Substitutions in a nanobody against a PRC-barrel domain

The starting design was a nanobody modelled against a PRC-barrel domain-containing protein from an unclassified Candidatus Epulonipiscium, which it touched with all three CDR loops. All structures and binding effects here were computed and would need confirming by experiment. Residues are numbered sequentially along each chain, with no antibody scheme.

Target: MRMGSMHRKEVINILNGVKLGYICDAEVESSTGHVTALVVPGPAKVMGIFGREYEWVIPWENIRQIGKDTILVEVPDNEQPRR

Starting nanobody: QVQLVESGGGLVQAGGSLRLSCGASGTSNIILPMGWYRQASGKQRELVASISDRGTTGYADSVKGRFTISRDNAKNTVYLQMNSLKPEDTAVYYCKALVSLIDSYADYWGQGTQVTVSS

The predicted pose of the binder on its target:
Amino acid sequence: MRMGSMHRKEVINILNGVKLGYICDAEVESSTGHVTALVVPGPAKVMGIFGREYEWVIPWENIRQIGKDTILVEVPDNEQPRR
Amino acid sequence: QVQLVESGGGLVQAGGSLRLSCGASGTSNIILPMGWYRQASGKQRELVASISDRGTTGYADSVKGRFTISRDNAKNTVYLQMNSLKPEDTAVYYCKALVSLIDSYADYWGQGTQVTVSS
């Protein structure tokens, strides 16, 4: 699977059914080249004028399934998005 | 076709209780999280409570300690026990379910049930 196809997939938190958005970036461990997390941007602030309030950084181990059109993840309520 | 049918809404005095039910029918597919949303007049629909297929629950801050979500997977039914109701809980309550499909997932919504809390 190519990383370029990932940003067309919608990320859904399977714990509560909330749609987090689409992948915009990935974190990689520079010493190994392994993908360690996927990044999903939060909503734009007021019409995008002030950037974004936060982003979701979803560790690779929290990905339940990568499907054709969706990525299922587990994001517990106690996890906070990166601001 | 998947259908969600809510019941248990109505008029209740402040401090009272109601129990909402939502049954899902029309599918043999796996139903993943189920949840309750509400929409007060002039407001956006908001998530009230959710429960995963494995029983993990989540609540909006405004209802924590007063509402309890539960689920019967054998019946594909989700329940919302609403205690200590306040006038601000007045809204149409909607059931939602995320259902697995072939190669995708889809949200299904019920028609809504009115909850009115009088002071």

In CDR1, L32 and P33 rested on the target's loop from I14 to G17. CDR2 met the same loop, and its R54 formed a salt bridge with target E74 close to the like-charged target R64. CDR3 reached target I12, K19, Q65, T70 and L72. Every substitution was made in the nanobody, and each mutant was compared with the best design so far, the incumbent.

The first mutant combined S to K at position 52, T to D at 57 and D to Q at 103. S52 had rested on target L15, while the other two only grazed the target. The model suggested that the set hindered recognition. It gave no reliable placement, so the contacts offered no explanation.

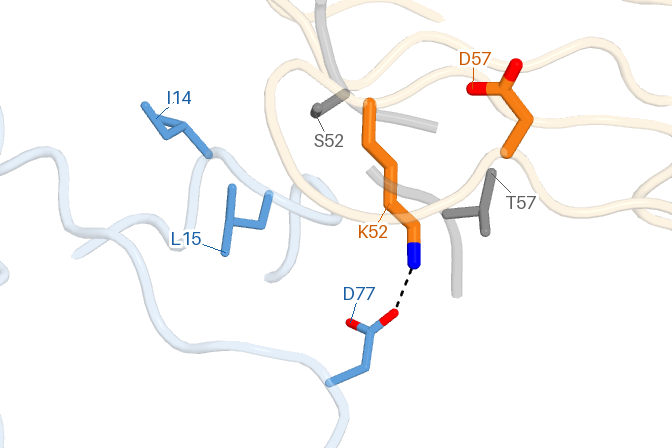
S to K at 52 and T to D at 57 near target I14, L15 and D77, with old side chains gray, new ones orange and target residues blue. In every panel, a dashed line is a polar contact in that particular model; the discussion ignores those that don't recur across predictions.

Next came T to I at position 56, G to Y at 58 and S to G at 104, which had brushed target L15, D77 and D69, respectively. This mutant was predicted to reduce affinity, and its docking was uncertain. Even lightly engaged positions were apparently not free to vary.

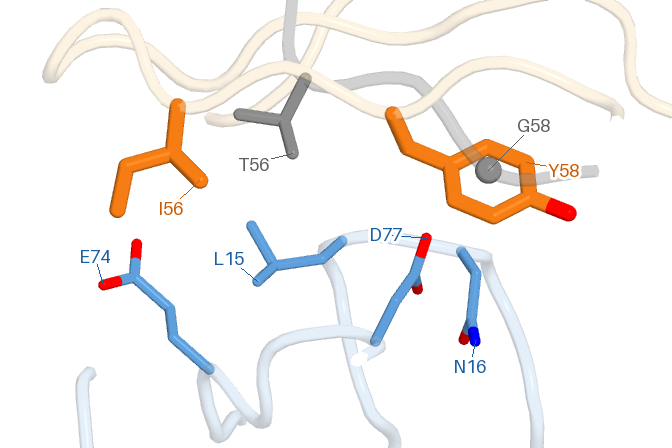
G to Y at 58 and T to I at 56 near target L15, N16, E74 and D77.

Another mutant paired Y to L at position 59 with Y to W at 105. Y59 had skimmed target D77, while Y105 had hydrogen-bonded to target Q65 and lain against T70 and L72. Predicted binding went down, with no dependable pose. Tryptophan may have fitted poorly without tyrosine's hydroxyl, though its effect was not isolated.

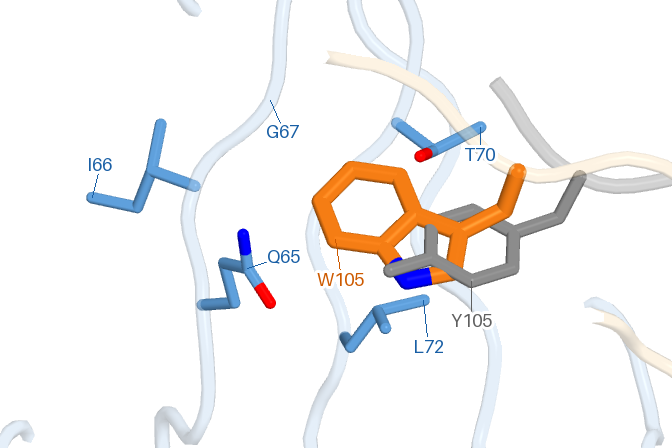
Y to W at 105 near target Q65, T70 and L72.

The substitutions P to H at position 33, K to H at 96 and Y to K at 105 followed. P33 had covered target I14 to G17, K96 had hydrogen-bonded to the target's G17 backbone, and Y105 had met target Q65, T70 and L72. The computed verdict was destabilizing for binding. The complex was poorly defined, perhaps because three anchors changed at once.

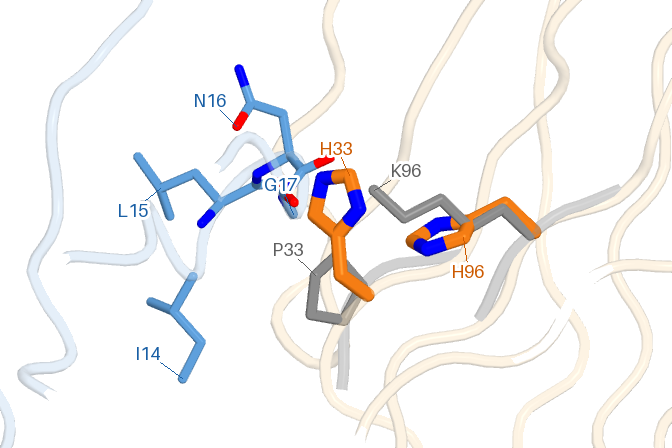
P to H at 33 and K to H at 96, overlaid on the earlier pose beside target I14 to G17.

The next mutant carried G to H at position 58, Y to H at 59 and D to N at 103. The first two sat at the fringe of target D77, and the third near target K68 and D69. Engineered into the incumbent, they loosened predicted binding. No trustworthy pose emerged to show why.

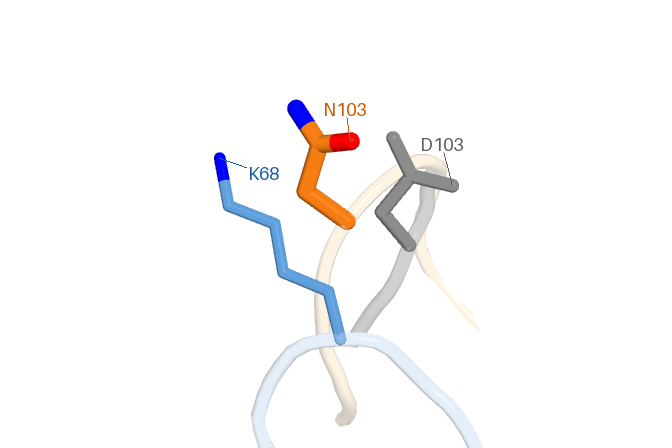
D to N at 103 beside target K68.

Then came S to Q at position 50, L to F at 98 and Y to D at 105. The old residues had touched target N16, I12 and the patch around L72, respectively. Modelling suggested poorer recognition and left the orientation unresolved. Crowding, or a charge against a nonpolar patch, could have been responsible.

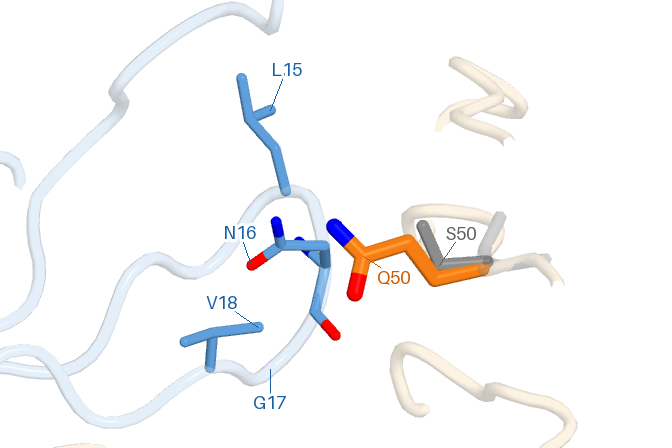
S to Q at 50, overlaid on the earlier pose beside target L15 to V18.

One mutant joined S to L at position 52 with L to M at 98, where the old side chains had leaned on target L15 and I12. The pair was strongly affinity-enhancing in the prediction and became the incumbent. The pose shifted, setting L52 against target I14, L15 and E74, and M98 against I14. Nanobody L47 reached target N16, and S50 hydrogen-bonded to the target's L15 backbone, while P33 lost target N16 and G17. Better burial of the target's nonpolar loop residues probably helped, but neither substitution could be credited alone.

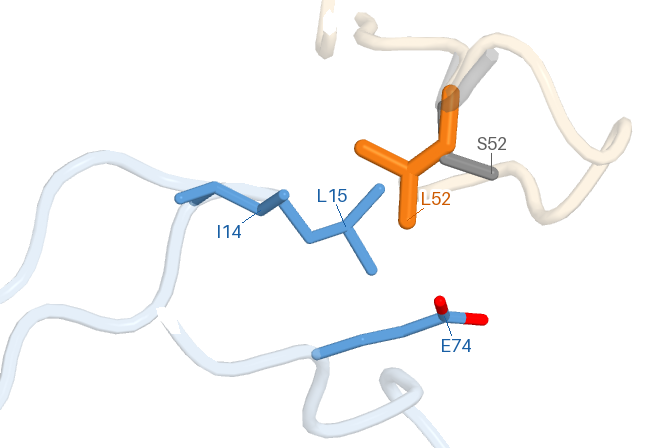
S to L at 52 near target I14, L15 and E74, with the old binder overlaid on the new pose.

On this background came L to Q at position 52, R to K at 54 and Y to L at 59. L52 had covered target I14, L15 and E74, R54 had paired with E74, and Y59's backbone had bonded to target D77. Predicted binding fell sharply, and the model could not settle on a pose. Disturbing two neighbouring contacts with target E74 may have been too much.

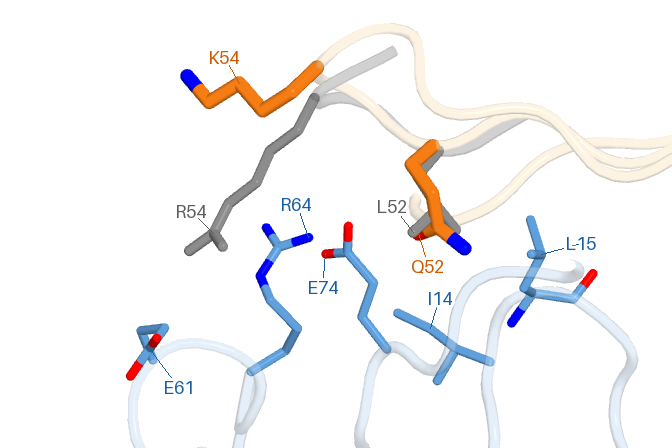
L to Q at 52 and R to K at 54, overlaid on the earlier pose near target I14, L15, R64 and E74.

The following mutant had L to Y at position 32, R to H at 54 and S to V at 100. L32 had touched target I14, R54 had bridged to target E74, and S100 had hydrogen-bonded to target Q65. The set was computed to be strongly destabilizing for binding, with no reliable placement. Histidine, short and mostly neutral, was plausibly a poor stand-in for arginine.

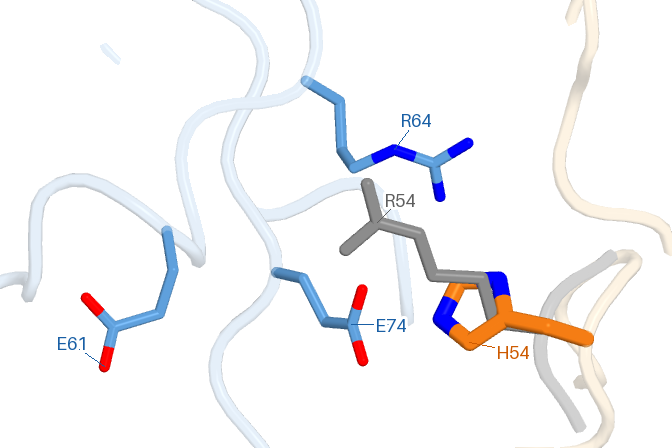
R to H at 54, overlaid on the earlier pose near target E61, R64 and E74.

Next were L to S at position 52, T to S at 56 and G to L at 58. L52 had lain on target I14, L15 and E74, T56 had hydrogen-bonded to E74, and G58 had scarcely reached target L15 and D77. Together they tightened predicted binding and were carried forward. Both serines hydrogen-bonded to target E74, S56 also touched P76, and L58 settled on L15, N16 and D77. Nanobody Y37 and T57 gained bonds to the target's backbone, though L32 left target I14. Leucine at 52 was thus dispensable here, perhaps because L58 now covered target L15 while serine suited the carboxylate.

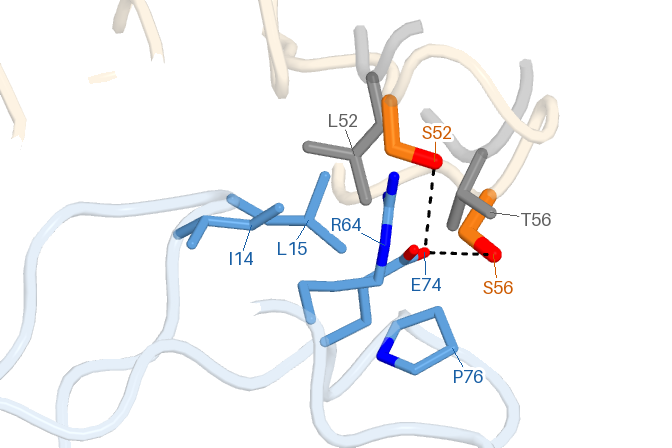
L to S at 52 and T to S at 56 near target L15, E74 and P76.

That incumbent received R to K at position 54, S to Y at 56 and L to W at 58. R54 had bonded to target E74 and the E61 backbone, S56 had met E74 and P76, and L58 had covered L15, N16 and D77. The model suggested greatly impaired recognition and found no convincing arrangement. Two large rings may have crowded this surface.

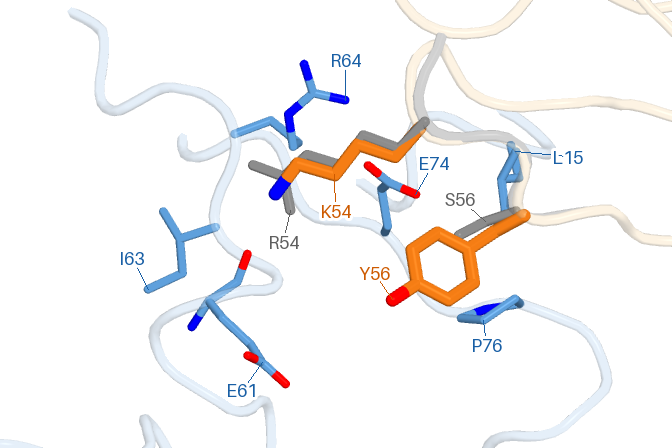
R to K at 54 and S to Y at 56, overlaid on the earlier pose near target E61, R64, E74 and P76.

A related mutant paired R to K at position 54 with S to I at 56, replacing two partners of target E74. It was strongly affinity-reducing in the model. K54 lost both the salt bridge and the bond to target E61, yet stayed near the positive target R64. I56 touched target E74 and P76 without a hydrogen bond. Depriving the carboxylate of two polar partners was the likely cost.

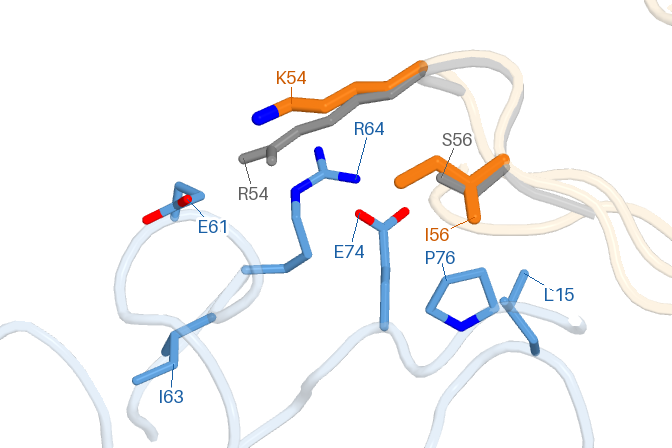
R to K at 54 and S to I at 56 near target E61, R64, E74 and P76.

Then came P to A at position 33, S to G at 50 and S to Y at 100. P33 had rested on target I14, while S50 and S100 had hydrogen-bonded to the target's L15 backbone and Q65. Predicted binding went up, making this the incumbent. A33 kept target I14, G50 hardly met L15, and Y100 lay against Q65. The ring's added surface may have helped, but with two hydrogen bonds lost, the contacts did not fully explain the gain.

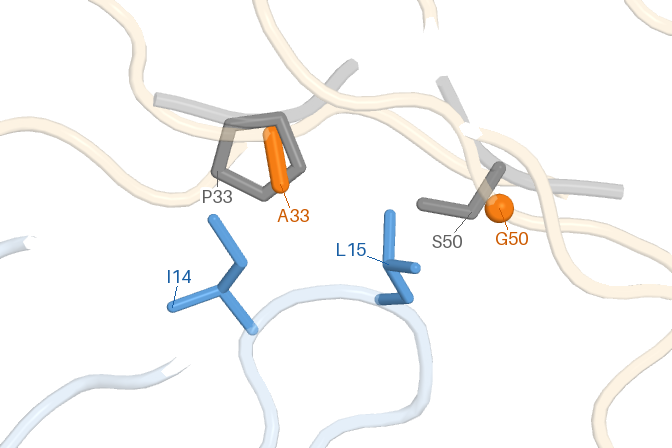
P to A at 33 and S to G at 50 beside target I14 and L15.

Another pair was L to V at position 101 and Y to H at 105. L101's backbone had bonded to target Q65, and Y105 had covered target I12, T70 and L72. The computed verdict was about neutral, so the incumbent stayed. V101 kept the bond, which needed no particular side chain. H105 retained only target L72, suggesting that the ring's other contacts mattered little here.

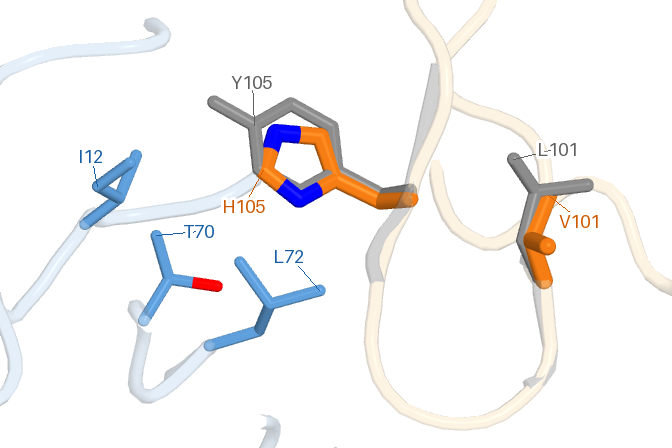
Y to H at 105 and L to V at 101 near target I12, T70 and L72.

A further mutant combined R to K at position 54, S to T at 56 and Y to F at 100. The old residues had engaged target E61, R64 and E74, target E74 and P76, and target Q65, respectively. These substitutions loosened predicted binding. T56 kept its hydrogen bond and F100 its packing, but K54 bonded to neither target E74 nor E61, and nanobody T57 and K64 let go of target D77. Lysine probably could not reproduce the several bonds of arginine's guanidinium group.

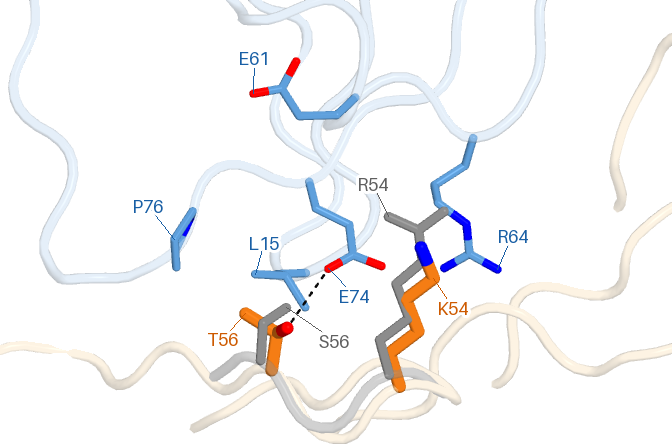
R to K at 54 and S to T at 56 near target L15, E61, R64, E74 and P76.

The substitutions I to Y at position 51 and R to N at 54 came next. I51 had only grazed target L15, while R54 had spanned target E61, R64 and E74. The model suggested far weaker recognition. Y51 remained marginal, and N54 made just a hydrogen bond to target E74. Losing arginine's charge and reach likely outweighed any relief from repulsion by target R64, though tyrosine might also have disturbed the fold.

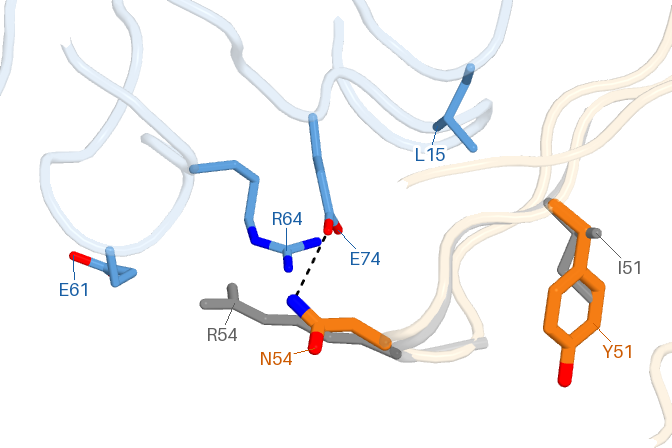
R to N at 54 and I to Y at 51 near target L15, E61, R64 and E74.

The best design overall carried A33, G50, S56, L58, M98 and Y100, with position 52 back at serine. Its interface was modelled with confidence, and its predicted binding was far better than the start's.

Final nanobody: QVQLVESGGGLVQAGGSLRLSCGASGTSNIILAMGWYRQASGKQRELVAGISDRGSTLYADSVKGRFTISRDNAKNTVYLQMNSLKPEDTAVYYCKAMVYLIDSYADYWGQGTQVTVSS

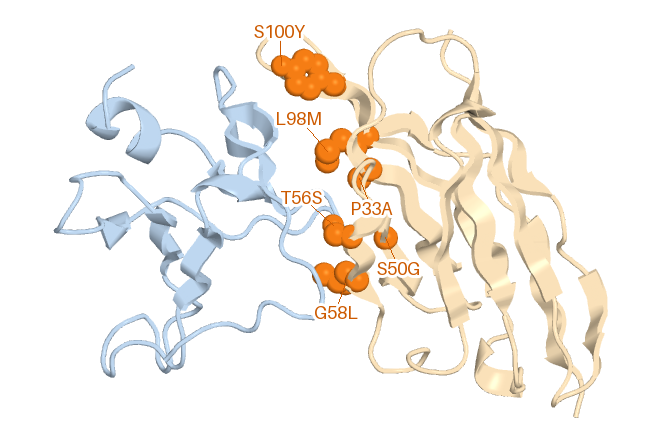
The final complex, with the target pale blue, the nanobody pale orange and side chains differing from the start as orange spheres.

The predictions favored a binder that surrounded target E74 with polar partners: arginine at 54 and small hydroxyl side chains at 52 and 56. The target's I14 to N16 loop suited nonpolar cover from nanobody A33, L47, L58 and M98. Target D77 was held by the backbones of nanobody T57 and Y59 and a salt bridge from K64, while nanobody D53 paired with target R64. In CDR3, the favored arrangement put a ring at 100 against target Q65, backbone bonds alongside it, and a ring at 105 on target L72.

The clearest thing to avoid was replacing R54, since every mutant that did so fared worse in the predictions, even with lysine, although each also carried other substitutions. Bulky or nonpolar residues at 56 and aromatic rings at 58 likewise appeared only in mutants predicted to bind less well.